Q: How does a binder grip a surface where positively charged arginines lie among nonpolar and aromatic side chains? That is the problem posed by this target, a winged-helix DNA-binding domain protein from Bacillota.

The target sequence is: MKLPMRFRILHLISEKENMGVDEVMEALRPEYGGERQWKRGVIYDHLRALKAVGMIETTDVSLDEKGNLVEKFKITDYGKSRLRYLPEGWSN

The starting minibinder, 93 residues long, is: MREEIKRKIEELVRRYPDEPDRLASEVAELAEEEGVSPEEAAILLLEVFKELGENEEDLEEAEEFFRNHPDQAVLYLLFAPWEEVKDFVRENQ

Backbone model:
Amino acid sequence: MKLPMRFRILHLISEKENMGVDEVMEALRPEYGGERQWKRGVIYDHLRALKAVGMIETTDVSLDEKGNLVEKFKITDYGKSRLRYLPEGWSN
Amino acid sequence: MREEIKRKIEELVRRYPDEPDRLASEVAELAEEEGVSPEEAAILLLEVFKELGENEEDLEEAEEFFRNHPDQAVLYLLFAPWEEVKDFVRENQ
């Protein structure tokens, strides 16, 4: 069963700490790269939504080579509790 | 009990008209407080949207689909933007 992208992002961040937009896109491209909504801005919006409701939190803020702000995340205890909706036996 | 919870969900919808992520979080918390399954809460949210007169064809398709797939109802109705929900329902019919 294919998870909705936002929930899969939450799940991914639960497995790997210090994830940002680029890390998420690299990891999930095989699963979602062909979808209409596979866009950097949409991925970033998912991360902002998860942070806004307290499921992930910022672990690092830095600047890239162009001077753009780069934010990375880890899952919170609340985010872990919401992973209980993962279907039984689901694995990538 | 079902109608009371549905009425509370309608209040949340009216309170957060442009904040879908906050609405979803509040619906999930309401379900926990009331002892209602998150699957039932997600379905009730759809029923509220139907009664408010939003795009009825897409909502009816989604309601029919998710009543038959309650495990996916929570994931898509509470964790995905509506455009992704519509795409998913169309692709899996």

A: Every structure and binding outcome here is a computed prediction, with nothing measured experimentally. At the start, binder helix 5 lays L75 against target P4, F7, Y85 and P87, and F79 against target F7, M55, R82 and Y85. Around them, binder D21 forms a salt bridge with target R6, binder E32 with target R82, and binder E83 and D87 with target R36.

Q: How does the binder mutation A80L change affinity for the target?

A: It probably raises it. The loop alanine only grazes target P4, whereas leucine rests against target R6, so its longer reach plausibly helps. Binder L78, F79 and E84 also gain contacts with target R82, L10 and R6, respectively, while binder E32, Y76 and P81 lose theirs with target R82, K2 and H46. This candidate becomes the running best.

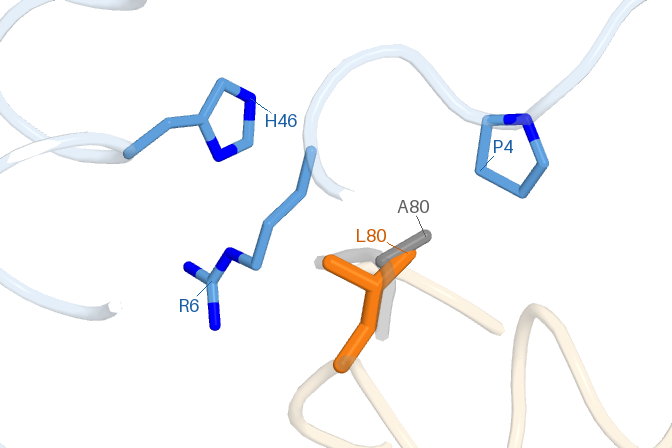
A80L is shown near target P4, R6 and H46, with the old side chain gray, the new one orange and target residues blue. These views use one predicted model apiece and draw its polar contacts as dashes; the description keeps to bonds found in a majority of the models.

Q: Does D21N/Q72H bring stronger binding than the running best?

A: No, predicted binding weakens greatly. Binder D21, on helix 2, pairs with target R6, and binder Q72, on helix 5, touches target M1, but the variant cannot be placed reliably. Losing the aspartate's charge may be responsible, though the histidine could contribute.

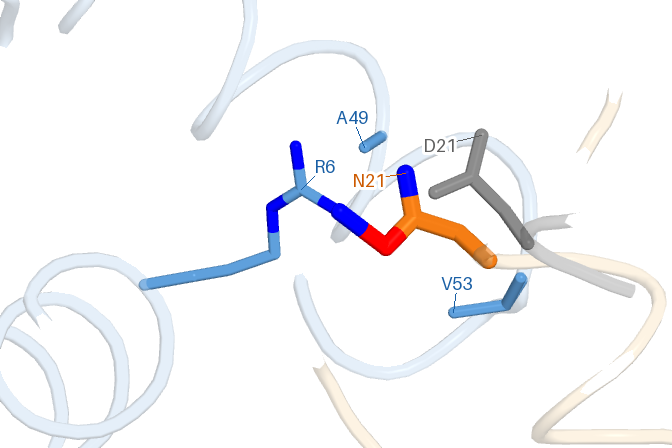
D21N is shown with target R6, A49 and V53.

Q: In short, what is the expected effect of E32D/E56P/H69R?

A: It is expected to enhance binding, and all three mutations are kept. On binder helix 2, the shorter aspartate preserves the salt bridge that E32 now makes with target R84. Binder positions 56, in helix 4, and 69, in a loop, have no lasting target contact before or after. The contacts leave the gain unexplained.

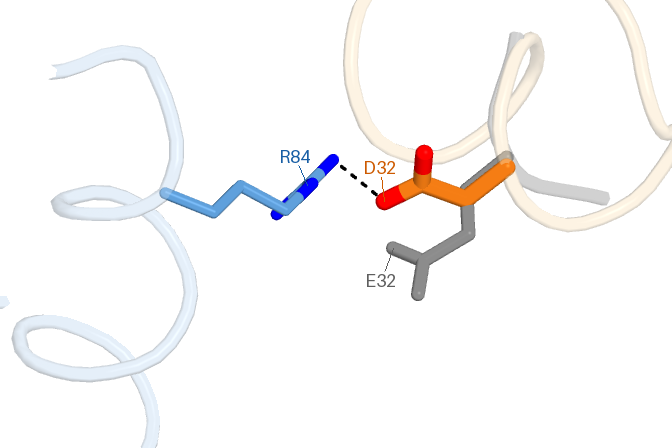
E32D is shown beside target R84.

Q: Is the F65Y variant worse at binding than the running best?

A: No, it is predicted to be better, and Y65 carries forward. The mutation adds a hydroxyl to a ring on binder helix 4. Neither ring steadily touches the target, so the effect may be indirect.

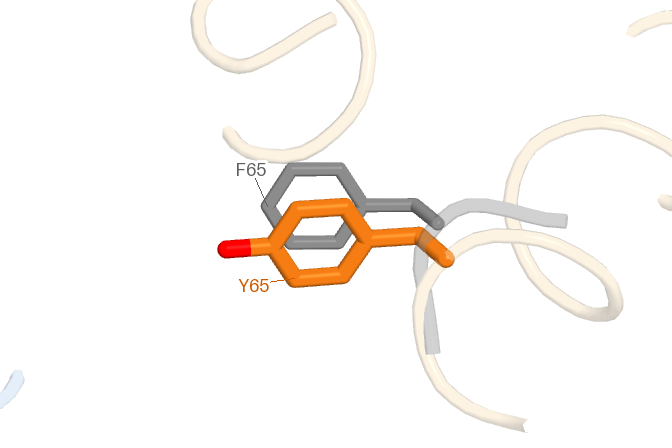
F65Y is shown with no target residue near enough to draw.

Q: What does D21Q/D32N/Q72H do to affinity?

A: It probably lowers it sharply, and no dependable bound arrangement emerges. In the running best, binder D21 pairs with target R6, binder D32 with target R82 and R84, and binder Q72 lies against target M1. Amides can form hydrogen bonds but cannot replace an acid's charge, which suggests the salt bridges matter. Again, Q72H may share the blame.

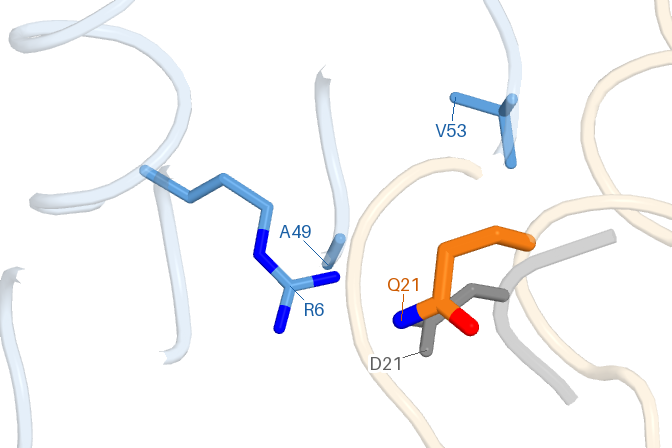
D21Q, overlaid on the earlier design's pose, is shown with target R6, A49 and V53.

Q: Does D21Y/A28R/D71E strengthen binding?

A: No, modelled binding is far weaker, and the binder's placement is uncertain. Tyrosine removes the charge facing target R6. Binder A28, on helix 2, only brushes target R82 and Y85, so arginine there could bring crowding and repulsion. Binder D71, on helix 5, skims target P87, and glutamate keeps its charge. Their separate effects are unknown.

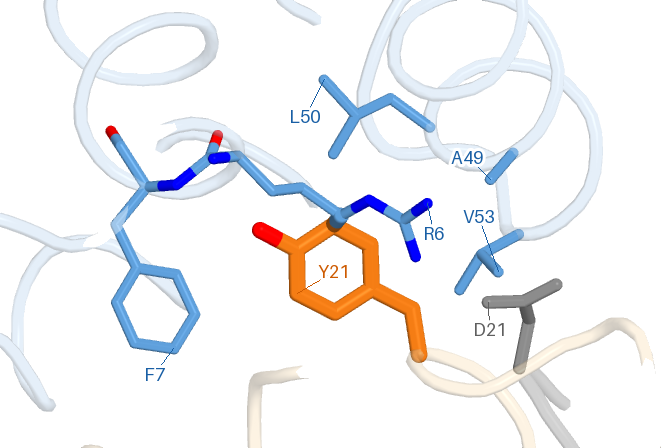
D21Y is shown with target R6, F7, A49, L50 and V53.

Q: What effect should I expect from D71Y/L78I/F79W?

A: Expect greatly diminished binding, with no trustworthy picture of the complex. All three sit on binder helix 5: D71 grazes target P87, L78 leans on target Y85, and F79 now nestles among target R6, F7, L10, L50 and M55. Tryptophan may be too large for that space, though this candidate does not isolate it.

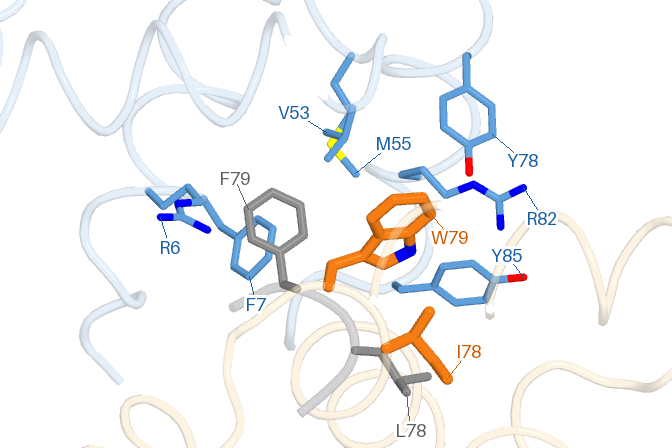
F79W and L78I are shown with target R6, F7, V53, M55, Y78, R82 and Y85.

Q: Is P38V/F79M/E84Q a worse binder than the running best?

A: Yes, far worse in the prediction, which settles on no reliable placement. Beforehand, binder P38 on helix 3 contacts target Y85, binder F79 fills the largely nonpolar patch, and binder E84 on helix 6 pairs with target R6. Swapping a flat ring for flexible methionine, removing a charge or replacing the rigid proline could each be costly.

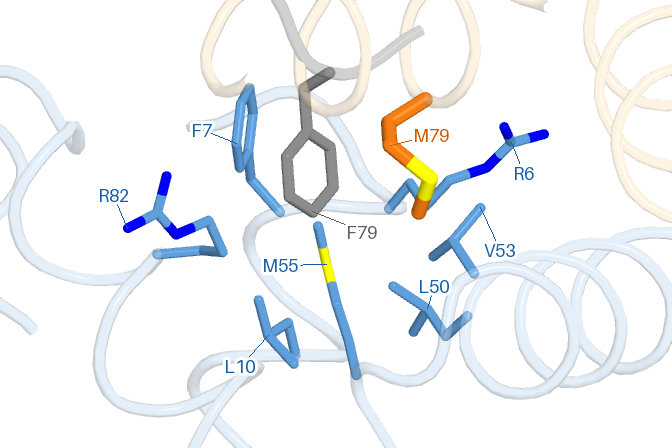
F79M is shown with target R6, F7, L10, L50, V53, M55 and R82.

Q: How does E29R/E34L change affinity?

A: It probably raises it, and both helix 2 mutations join the running best. Binder E29 lies against target Y78 and hydrogen-bonds to it; arginine keeps only the packing. Binder position 34 has no persistent target contact either way. These contacts do not account for the improvement.

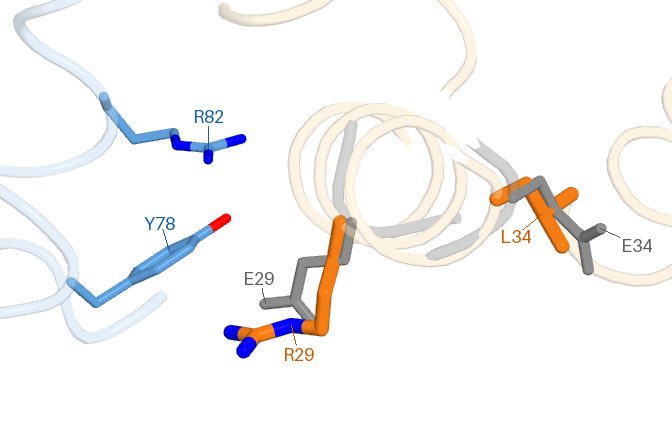
E29R and E34L are shown with target Y78 and R82.

Q: Does D18G/D32E/P56E give stronger binding?

A: No, computed binding falls steeply, leaving the complex poorly defined. Of these binder residues, only D32 steadily engages the target, bridging its R82 and R84. A longer acid might fit less well, but earlier designs bind in the model with both E32 and E56. Added flexibility from glycine in the loop at binder position 18 is another possibility.

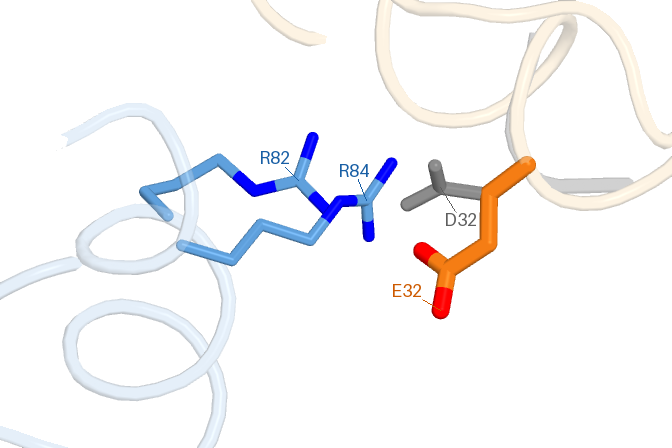
D32E, overlaid on the earlier design's pose, is shown with target R82 and R84.

Q: Briefly, what is the expected effect of S25D/L52T/Q72Y?

A: It is expected to diminish binding greatly, and the new contacts cannot be read with confidence. Binder S25, on helix 2, sits against target V53 and hydrogen-bonds to target Y78, a spot that may not suit a larger, charged residue. However, Q72Y also adds bulk beside target M1, and L52T alters binder helix 3 at a position with no steady target contact.

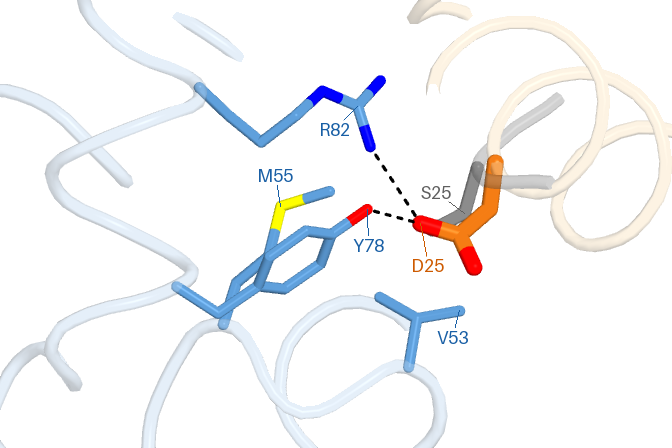
S25D is shown with target V53, M55, Y78 and R82.

Q: Is R29D/L75I/L78F worse than the running best?

A: Yes, it is predicted to bind far worse. Binder D29 gains a hydrogen bond to target Y78 and a salt bridge with target R82, while binder F78 retains the contact with target Y85. But binder I75 lacks leucine's contact with target P87, and binder F79 trades packing against target R6 and L50 for target R82 and Y85. Disturbed helix 5 packing may outweigh the new polar bonds.

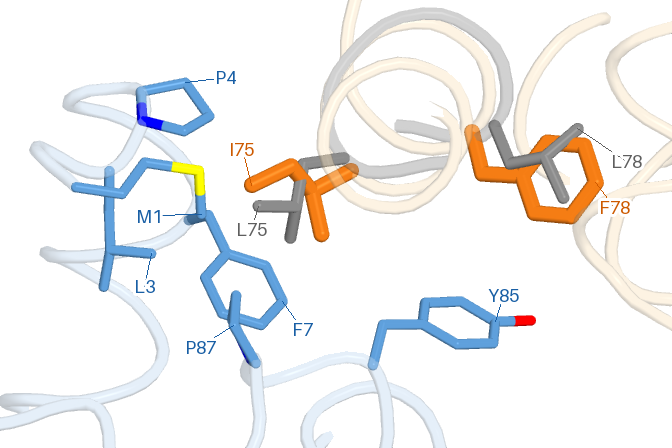
L75I and L78F are shown with target M1, L3, P4, F7, Y85 and P87.

Q: How does R22A/L75F/Y76M affect affinity?

A: It probably lowers it greatly, and no convincing complex is found. In the running best, binder R22 on helix 2 hydrogen-bonds to the backbone of target A52, which an alanine side chain cannot do. Binder L75 fits among target P4, F7, Y85 and P87, where phenylalanine may be too bulky, and binder Y76 touches target P4. Any of the three changes could matter.

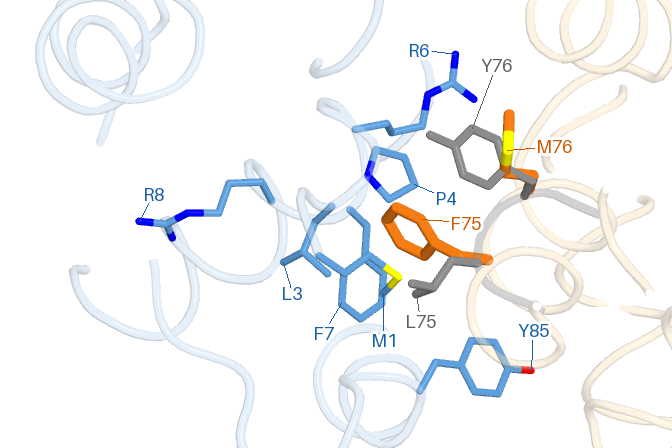
L75F and Y76M, overlaid on the earlier design's pose, are shown with target M1, L3, P4, R6, F7, R8 and Y85.

Q: Does R29N/Y76H/L80E bring about stronger binding?

A: Yes, stronger binding is predicted, and all three are carried forward. Binder N29 keeps the packing against target Y78 and adds hydrogen bonds to target Y78 and R82. Binder H76 still touches target P4, while binder E80 only skims target P4 and R6. Binder D21 gains contact with target A49, and binder L78 leaves target Y85. Binder F79 exchanges packing against target R6 and L10 for a backbone hydrogen bond to that arginine and contact with target R82. The new hydrogen bonds may outweigh the lost packing, but no single mutation can take the credit.

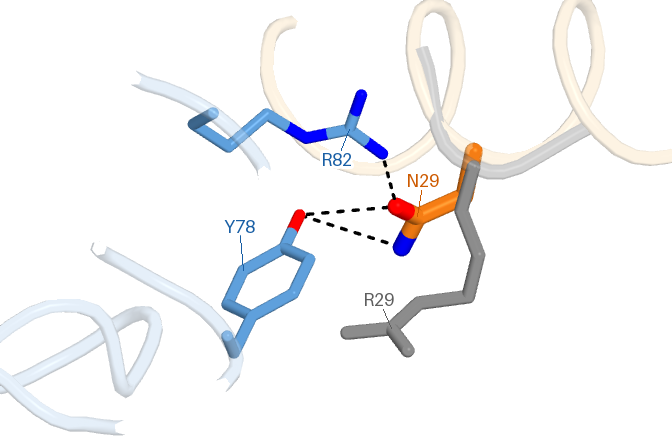
R29N is shown with target Y78 and R82.

Q: Is the S25N variant worse at binding the target?

A: Yes, it is modelled as worse. Asparagine still touches target V53 but loses serine's hydrogen bond to target Y78. As this is the only mutation, the small hydroxyl side chain appears to suit the spot better.

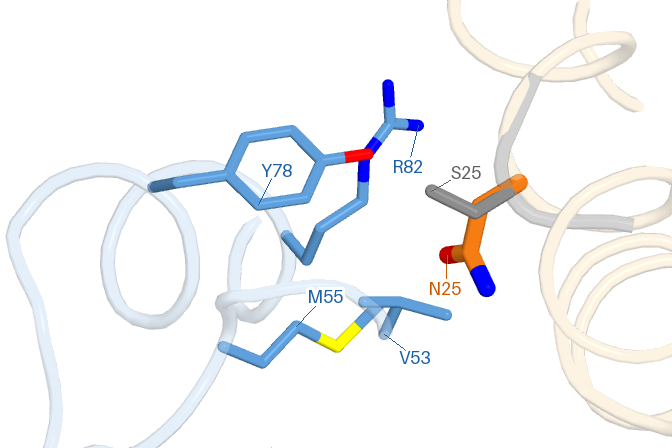
S25N is shown with target V53, M55, Y78 and R82.

Q: How does S25D/Q72Y/E80L change affinity?

A: It probably lowers it a great deal. Binder D25 keeps serine's contacts and adds a salt bridge with target R82. Binder Y72 hydrogen-bonds to the target backbone at M1 instead of K2, and binder L80 rests on target R6 again. Despite further gains at target M1, binder R22, N29 and F79 lose contacts with target A52, Y78 and R82, respectively. The new interactions may come at the expense of better ones.

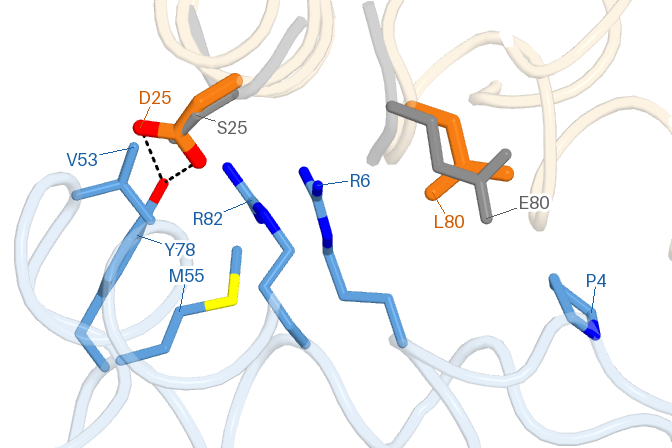
S25D and E80L are shown with target P4, R6, V53, M55, Y78 and R82.

Q: Which design is best overall?

A: It is the candidate produced by R29N/Y76H/L80E. Relative to the start it carries E29N/E32D/E34L/E56P/F65Y/H69R/Y76H/A80E, and it is predicted to bind far better, with a confidently modelled interface.

Its sequence is: MREEIKRKIEELVRRYPDEPDRLASEVANLADELGVSPEEAAILLLEVFKELGENPEDLEEAEEYFRNRPDQAVLHLLFEPWEEVKDFVRENQ

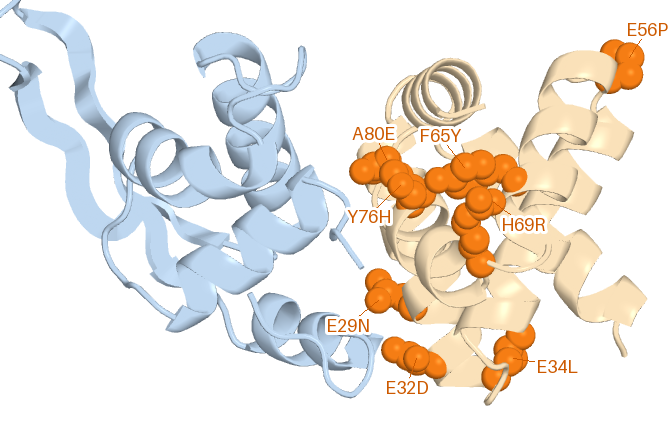
The whole final complex is shown with the target pale blue, the binder pale orange and side chains that differ from the start as orange spheres.

Q: What does this target want from a binder?

A: The predictions favor a nonpolar center, with binder L75 and F79 against target F7 and Y85, supported by binder P38 and V74. Around it they favor acids facing arginines: binder D21 and E84 at target R6, binder D32 at target R82 and R84, and binder E91 at target R36. Along helix 2 they favor hydrogen bonds, from binder R22 to the backbone of target A52 and from the compact, neutral binder S25 and N29 to target Y78.

They disfavor enlarging binder S25, neutralizing binder D21, D32 or E84, and reshaping binder L75 or F79, although most of that evidence comes from combined mutations. An extra salt bridge does not ensure better predicted binding when existing contacts are lost alongside it.